Substitutions in an antibody Fv directed at a putative viral peptidase

The target is a putative peptidase from a viral metagenome, possibly one domain of a larger protein. Its site is largely helical, mixing nonpolar side chains with arginines, and is bordered by loops that carry acidic residues.

Target sequence: MSLKREEFACKGKDCCGGQVILDSIFFAMLSRARVMADVPFVINSGYRCPKHNFKEGSTSLNHVSGRAADIKAEDNYTRGRILFGLYRTGFTRVGISKEKGFIHCDTMDEMESCWLY

Starting Fv: VH: DVQLQESGPSLVKPSQTLSLTCSVTGDSVALNLWSWIRKFPGNRLEYMGYVNLGGGTYYNPSLKSRISITRDTSKNQYYLDLNSVTTEDTATYYCANDFEGYWGQGTLVTVSA VL: DIVLTQSPATLSVTPGNSVSLSCRASQSVVKNLHWYQQKSHESPRLLIKATSTRMSGIPSRFSGSGSGTDFTLSINSVETEDFGMYFCQQESIFSITFGGGTKLEIK

Predicted complex (target, then binder):
């Protein structure tokens, strides 16, 4: 199933009304990564408007830029497939939360990294 | 309709650099993953490497010190440079988006004195 | 290095019969194993990706199975257009390699 831009809409209540700001290269990379991974990409969080990002307690602007997403990853197989697709398409910044069951990826202009939450 | 076309020399001398161009029409080089693959005499295939959407590269470890794959998104082209060739580099060279099944026709490059 | 060993090297078959082509990996590639066909004077054609996902336009007589280190391409009721070379390919995060190939020829 191909990814659609509306899946990345801000999920905040009483903020921007579901606005989508999504960098075109980021979206292309993630869309290709999903095809290569051959598992569903459930977008837990994509774009966050500044109001919603603040309410979430985030000090990072990753999701505000439209260059980040958190992808549901609740088992080892799905996690492995998502990581395979992400790295193959050129993502160099990936965060993994086993406890909360997601993988974060972004195309921010920062040092390549893989981190654990 | 996506088309890939290899271009470059058909004969290269030992110790020189083999340089090939892949021209892409029907898709944007910036928005996909693009590879070089070669077929040796005797029907053996070797995956040489790719350049991906983020501009990152993969190179076959056996070629890593000699290979460079680059792209020019404004010309919608990507390139292979293979340094210090020997007669063992004689092969048919393909450009491809092999994941989506698009291949060039291939170009035979002979390395000979 | 992940080495893919294809067997048999040559397989002679009468059209209408079914065949199985083997690809064994020197270490697990989970399901990251693809199958290509290459006929004389043609570019390779991707038949099956990720072990068992048949590409669009590939006849249903082609199927793939396996996991880990042992993989099979099956062709039910071989047709005359199926003769040629078949390659398996693995793609891990660290490397991409092809097997040595199996030649499918008319008996």
């Amino acid at each position: 199933m191909s990814l659609k831009r509306e899946e990345f809409a801000c999920k905040g209540k009483d903020c921007c009304g579901g606005q989508v700001i999504l960098d075109s290269i980021f979206f292309a990379m993630l869309s290709r990564a999903r095809v290569m991974a051959d598992v569903p990409f459930v977008i837990n969080s994509g774009y966050r408007c500044p109001k919603h990002n603040f309410k979430e307690g985030s000090t990072s602007l990753n999701h505000v830029s439209g260059r980040a997403a958190d992808i549901k990853a609740e088992d080892n197989y799905t996690r492995g497939r998502i990581l395979f697709g992400l790295y193959r398409t050129g993502f160099t910044r990936v965060g993994i939360s086993k406890e909360k069951g997601f993988i974060h990826c972004d195309t921010m202009d920062e040092m390549e990294s893989c981190w654990l939450y | 309709d996506v088309q890939l076309q290899e271009s470059g020399p058909s004969l290269v001398k030992p110790s020189q650099t083999l340089s090939l161009t892949c021209s892409v029409t029907g898709d944007s080089v910036a928005l996909n993953l693009w590879s070089w693959i070669r077929k040796f005499p005797g029907n053996r295939l070797e995956y040489m490497g790719y350049v991906n959407l983020g501009g990152g590269t993969y190179y076959n470890p056996s070629l890593k010190s000699r290979i460079s794959i680059t792209r020019d998104t404004s010309k919608n082209q990507y390139y292979l440079d293979l340094n210090s060739v020997t007669t063992e580099d004689t092969a048919t060279y393909y450009c491809a988006n092999d994941f989506e099944g698009y291949w060039g026709q291939g170009t035979l490059v002979t390395v000979s004195a | 290095d992940i080495v893919l060993t294809q067997s048999p090297a040559t397989l002679s078959v009468t059209p209408g019969n079914s065949v199985s082509l083997s690809c064994r990996a020197s270490q697990s590639v989970v399901k990251n194993l693809h199958w290509y066909q290459q006929k004389s004077h043609e570019s390779p054609r991707l038949l099956i990706k990720a072990t068992s996902t048949r590409m669009s336009g590939i006849p249903s007589r082609f199927s793939g199975s396996g996991s880990g280190t042992d993989f099979t391409l099956s062709i039910n009721s071989v047709e005359t257009e199926d003769f040629g070379m078949y390659f398996c390919q693995q793609e891990s995060i660290f490397s991409i390699t092809f097997g040595g190939g199996t030649k499918l020829e008319i008996k």

All structures and binding effects described here are computed, and none is measured. Binder residues are marked HC (heavy chain) or LC (light chain), unmarked residues belong to the target, and numbering is sequential along each chain. Each round modifies the reference, the best design up to that point.

1. With HC L33->E, HC F99->L and LC N32->Q, predicted affinity falls. In CDR-H1, HC E33 trades nonpolar contact with M36 and R88 for a salt bridge to R88. In CDR-H3, HC L99 meets R32 instead of V35 and M36, while LC Q32 in CDR-L1 loses the hydrogen bond to R81. The new ion pair apparently cannot repay these combined losses.

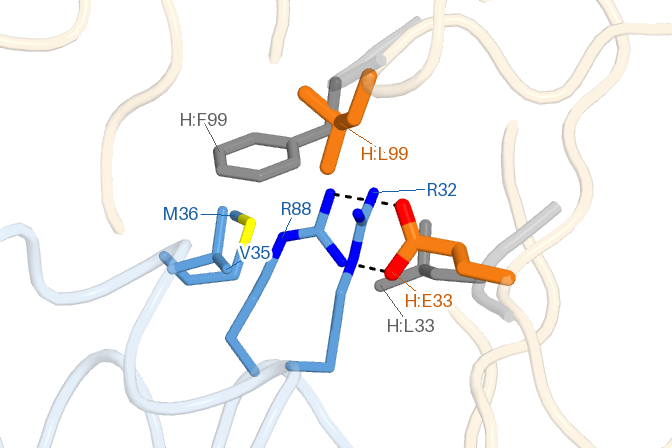
HC L33->E and HC F99->L beside R32, V35, M36 and R88, with old side chains gray, new ones orange and target residues blue. These views use one predicted model apiece and draw its polar contacts as dashes; a bond that most other predictions lack is treated as absent in the text.

2. HC G54->Y, HC E100->Q and LC N32->T make predicted affinity fall sharply. The variant cannot be placed reliably, so its contacts are unknown. In the reference, HC G54 in CDR-H2 bonds backbone to backbone with T89, HC E100 pairs with R32, and LC N32 bonds to R81. Glutamine cannot preserve a salt bridge, but any of these changes could be responsible.

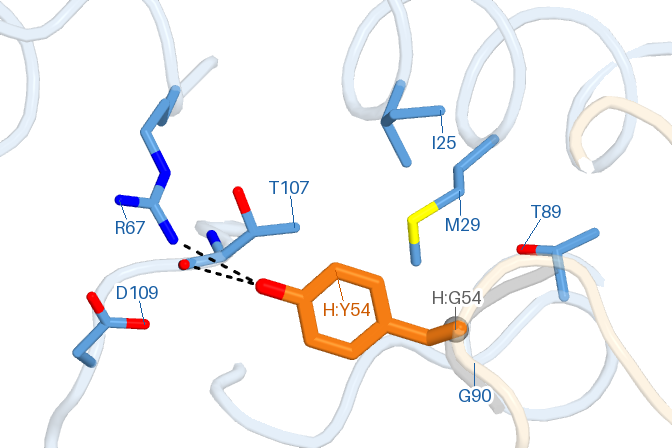
HC G54->Y near M29, T89, G90 and D109.

3. After HC L31->A and LC T53->W, predicted affinity falls steeply, and no dependable binding mode emerges. HC L31 only grazes I25, A28 and R32, as LC T53 in CDR-L2 does D38. Such faint contacts do not explain the loss.

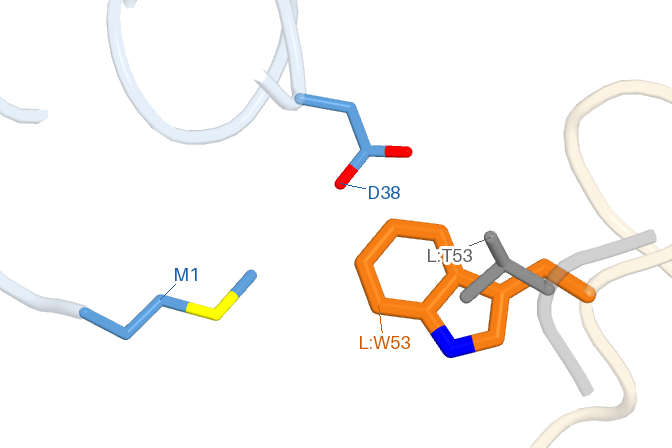
LC T53->W near M1 and D38.

4. HC G56->R leaves predicted affinity essentially unchanged. The CDR-H2 glycine has no lasting contact, whereas arginine reaches T92 and forms a salt bridge with E112. The charges are complementary but bring no net gain here, so the starting design remains the reference.

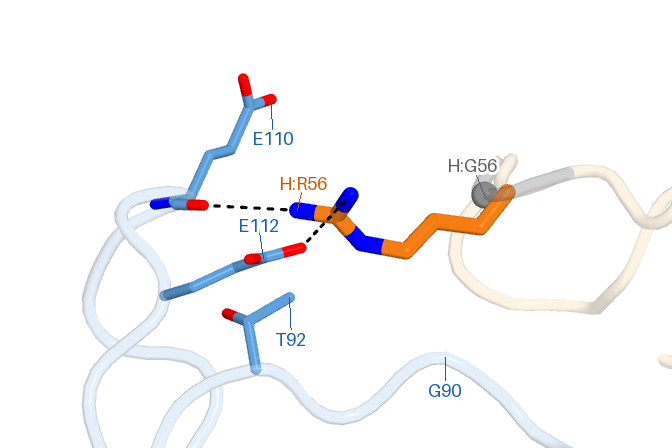
HC G56->R with G90, T92, E110 and E112.

5. Predicted affinity falls far when HC L33->F accompanies HC F99->N, and the binding geometry becomes uncertain. Both original residues rest against M36. Enlarging one while making the other small and polar may spoil the fit around this methionine.

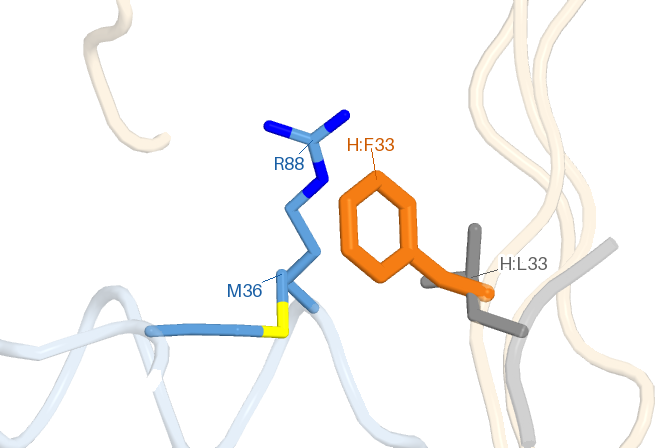
HC L33->F beside M36 and R88.

6. HC L53->Y, LC S92->G and LC I93->F bring a large fall in predicted affinity, with no trustworthy model of the complex. In the reference, HC L53 lies among A28, M29, R32 and T89. In CDR-L3, the LC S92 backbone bonds to R88 and LC I93 touches F84. The larger rings may crowd these sites, though the effects cannot be separated.

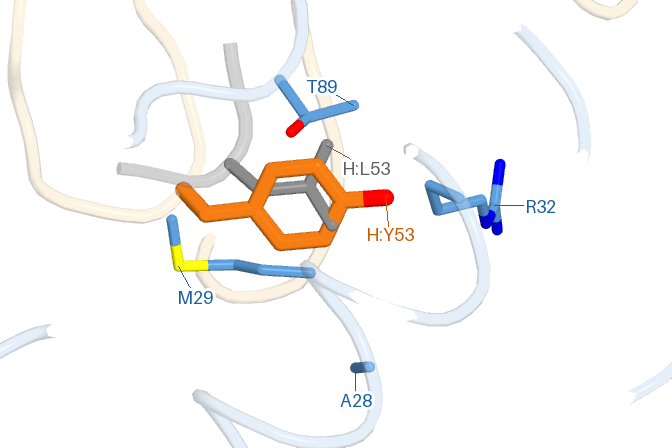
HC L53->Y among A28, M29, R32 and T89.

7. With LC I96->Q, predicted affinity holds about level. Either side chain only brushes R88, and the nearby bond from the LC S92 backbone to R88 disappears with little apparent cost. The reference is kept.

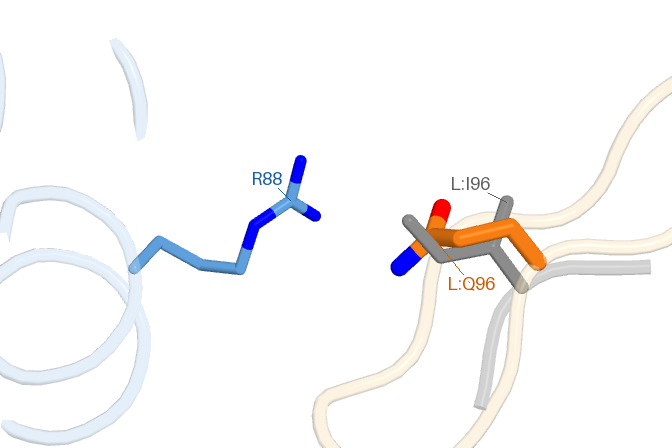
LC I96->Q near R88.

8. HC Y50->R alone causes predicted affinity to fall sharply, leaving the complex without a credible arrangement. The tyrosine both leans against R88 and hydrogen-bonds to it. Arginine removes the ring and hydroxyl and would set one positive charge beside another, a likely reason for the loss.

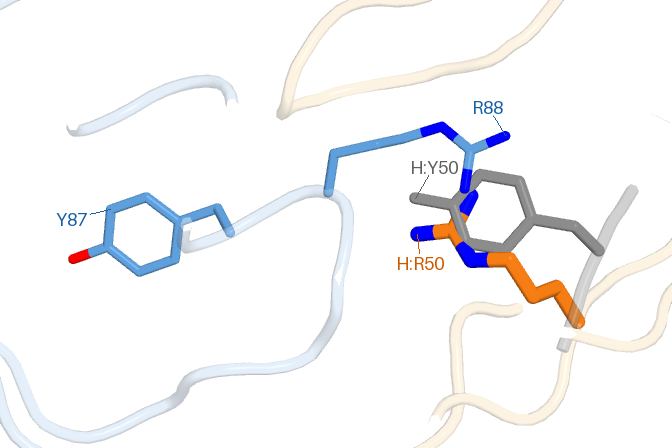
HC Y50->R beside Y87 and R88.

9. Under HC G54->R and LC K31->F, predicted affinity rises. HC R54 gives up the backbone bond to T89 but extends along M29 and G90, despite the like charge of nearby R67. Where LC K31 had no steady partner, LC F31 rests against F84 and bonds through its backbone to R81. Either new contact surface could account for the gain, and both substitutions enter the reference.

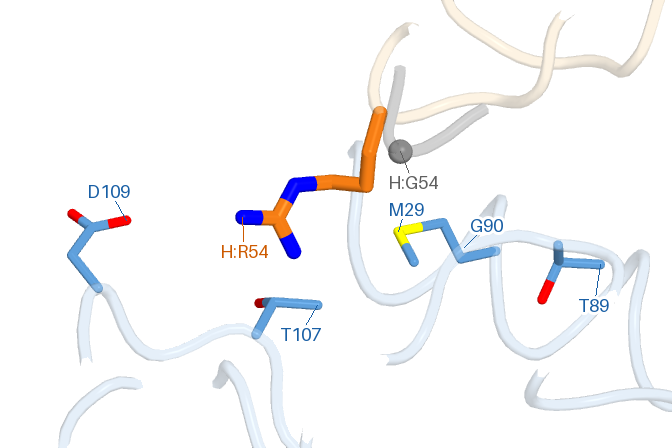
HC G54->R near M29, G90, T107 and D109.

10. Predicted affinity falls with HC L33->F and LC S92->G. HC F33 keeps the leucine's contacts with R32, M36 and T89 and adds R88, while LC G92 loses the backbone bond to R88. HC R54 also gains a salt bridge to D109. The contacts do not readily explain the decline, although leucine may fit this space better than a rigid ring.

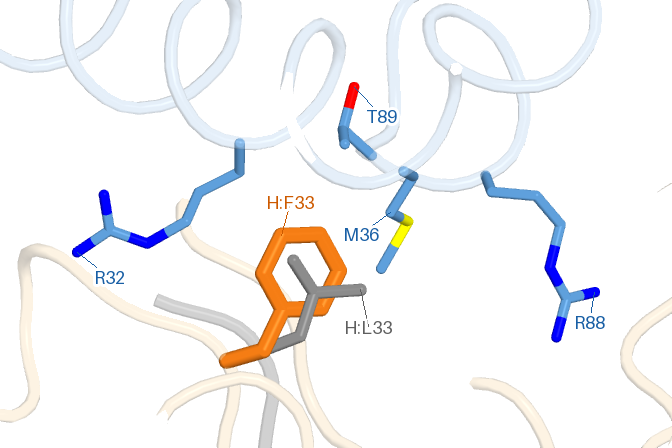
HC L33->F among R32, M36, R88 and T89.

11. Combining HC L33->E with LC E91->L makes predicted affinity fall steeply. HC E33 forms salt bridges with R32 and R88 but leaves M36 and T89. LC L91 adds contact with M36 and R88, while LC F31 shifts off F84 and loses its bond to R81. As in round 1, ion pairs at HC 33 accompany a loss, perhaps because stripping water from a carboxylate beside a nonpolar patch is costly.

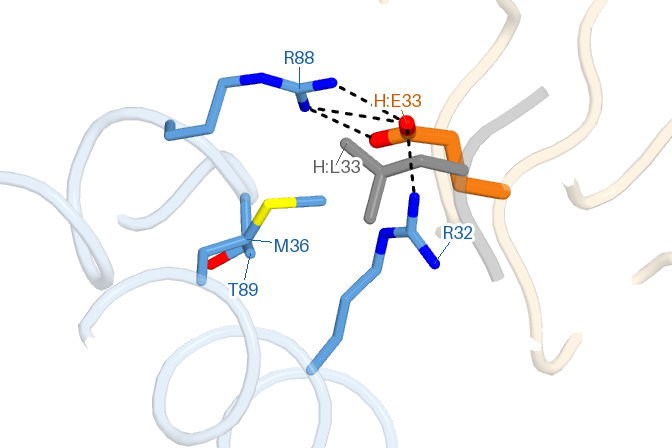
HC L33->E among R32, M36, R88 and T89.

12. HC R54->Y, LC E91->W and LC S95->Q produce a large fall in predicted affinity, and the Fv finds no convincing position. In the reference these residues meet M29 and G90, F84, and the fringe of R88, respectively. The bulky rings may be hard to accommodate, but neither is tested alone.

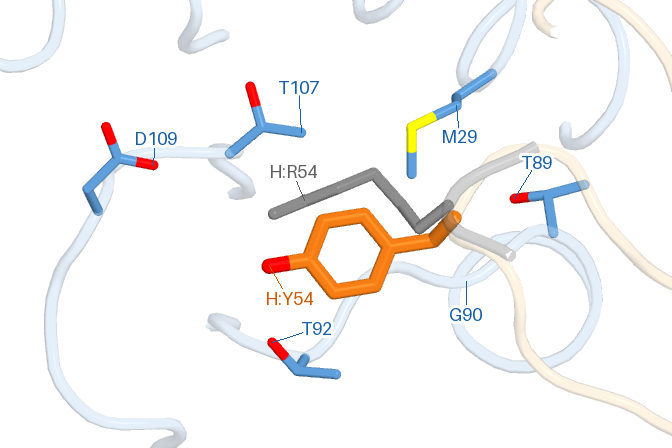
HC R54->Y near M29, G90, T107 and D109.

13. On its own, HC L53->F makes predicted affinity fall. The ring keeps A28 and M29 and adds R32 and T89, but HC L31 loses A28 and HC L33 loses R32. In this setting, the displacement of CDR-H1 contacts may outweigh the broader coverage.

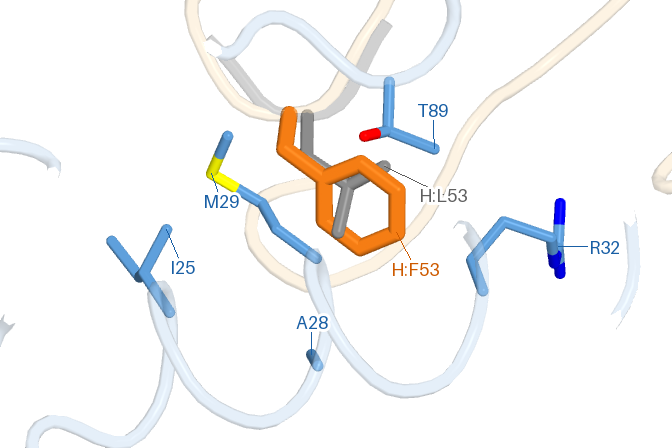
HC L53->F among A28, M29, R32 and T89.

14. When HC N52->T, HC L53->F and HC G56->R come together, predicted affinity rises. HC T52 retains contact with T89, HC F53 covers the same residues as in round 13, and HC R56 lies along G90 and T92 while pairing with E112. HC R54 gains contact with T107 and a bond to the D109 backbone. Neither HC F53 nor HC R56 helps when tried singly, so the gain may come from the threonine or from the loop adjusting as a unit. All three are carried forward.

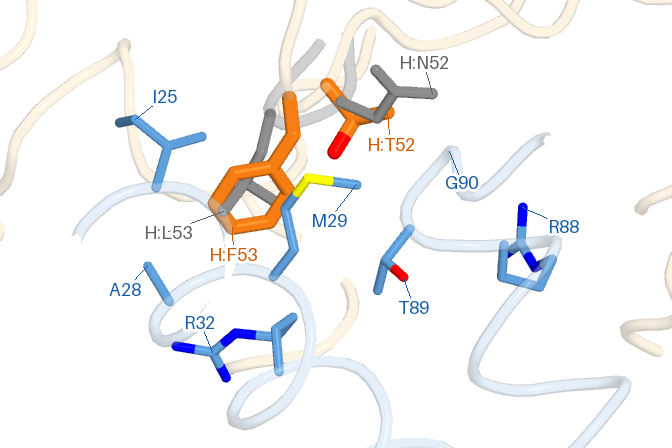
HC L53->F and HC N52->T near A28, M29, R32, R88 and T89.

15. LC S92->G, made alone, brings a rise in predicted affinity and joins the reference. The serine has already lost its backbone bond to R88, and both residues merely skim F84 and R88. Elsewhere, HC L33 regains R88 and HC R54 loses its bond to D109. The benefit is probably indirect, perhaps through loop flexibility. The losses in rounds 6 and 10 may therefore reflect the accompanying substitutions or the different backgrounds.

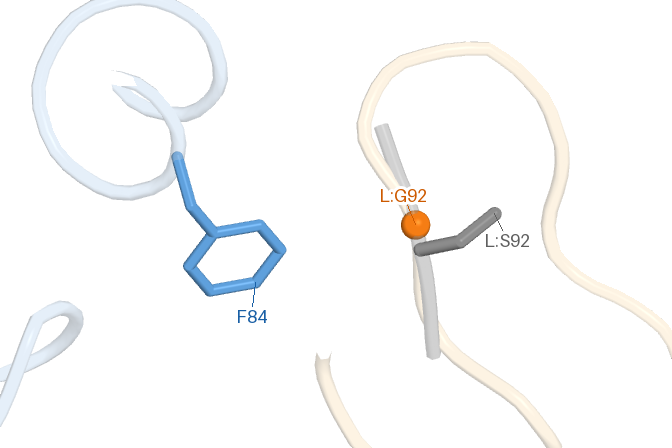
LC S92->G near F84.

16. With HC T52->S, predicted affinity falls. Serine hydrogen-bonds to the T89 backbone but gives up the threonine's close packing there, and HC L33 shifts from R88 to T89. The missing methyl group seems to be worth more than the added bond.

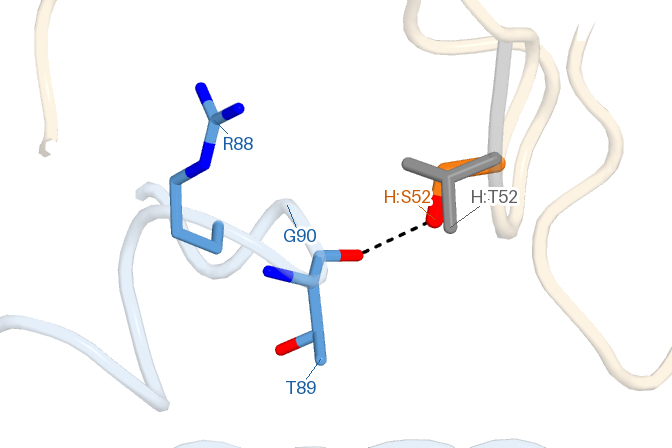
HC T52->S beside R88, T89 and G90.

The best design is that of round 15, with HC N52->T, HC L53->F, HC G54->R, HC G56->R, LC K31->F and LC S92->G. Its predicted affinity is far above that of the start, and its interface is modelled with confidence.

Final Fv: VH: DVQLQESGPSLVKPSQTLSLTCSVTGDSVALNLWSWIRKFPGNRLEYMGYVTFRGRTYYNPSLKSRISITRDTSKNQYYLDLNSVTTEDTATYYCANDFEGYWGQGTLVTVSA VL: DIVLTQSPATLSVTPGNSVSLSCRASQSVVFNLHWYQQKSHESPRLLIKATSTRMSGIPSRFSGSGSGTDFTLSINSVETEDFGMYFCQQEGIFSITFGGGTKLEIK

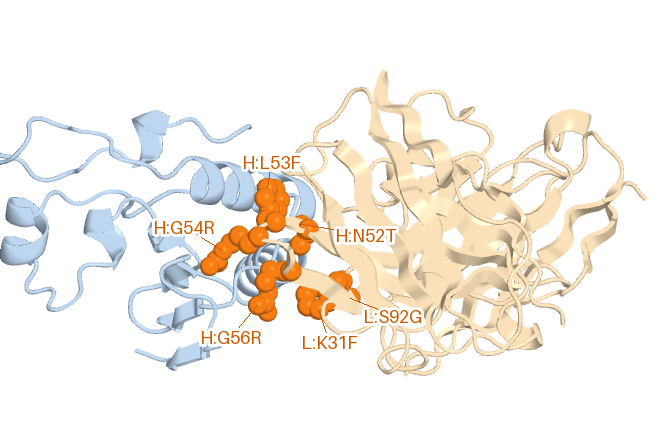
The whole final complex, with the target pale blue, the binder pale orange and side chains that differ from the start shown as orange spheres.

Against this target, the predictions favor nonpolar cover for the helices and specific polar partners for their arginines. R88 is held by the ring and hydroxyl of HC Y50 and the carboxylate of LC E91, while R32 pairs with HC E100 and R81 bonds to LC F31 and LC N32. M36 takes the hydrophobic HC L33 and HC F99, and F84 takes LC F31 and LC I93. In CDR-H2, the favored combination is threonine at HC 52 against T89, phenylalanine at HC 53 over A28 and M29, and arginines at HC 54 and HC 56 reaching T107 and E112. In that setting, glycine is preferred at LC 92.

The predictions argue against arginine at HC 50, serine at HC 52, and phenylalanine at HC 53 without its companion changes. Glutamate or phenylalanine at HC 33, tyrosine at HC 54, and replacements of LC E91 also fare poorly, though only ever in combination with other substitutions. Added salt bridges and hydrogen bonds do not reliably raise predicted affinity, especially where they displace close packing.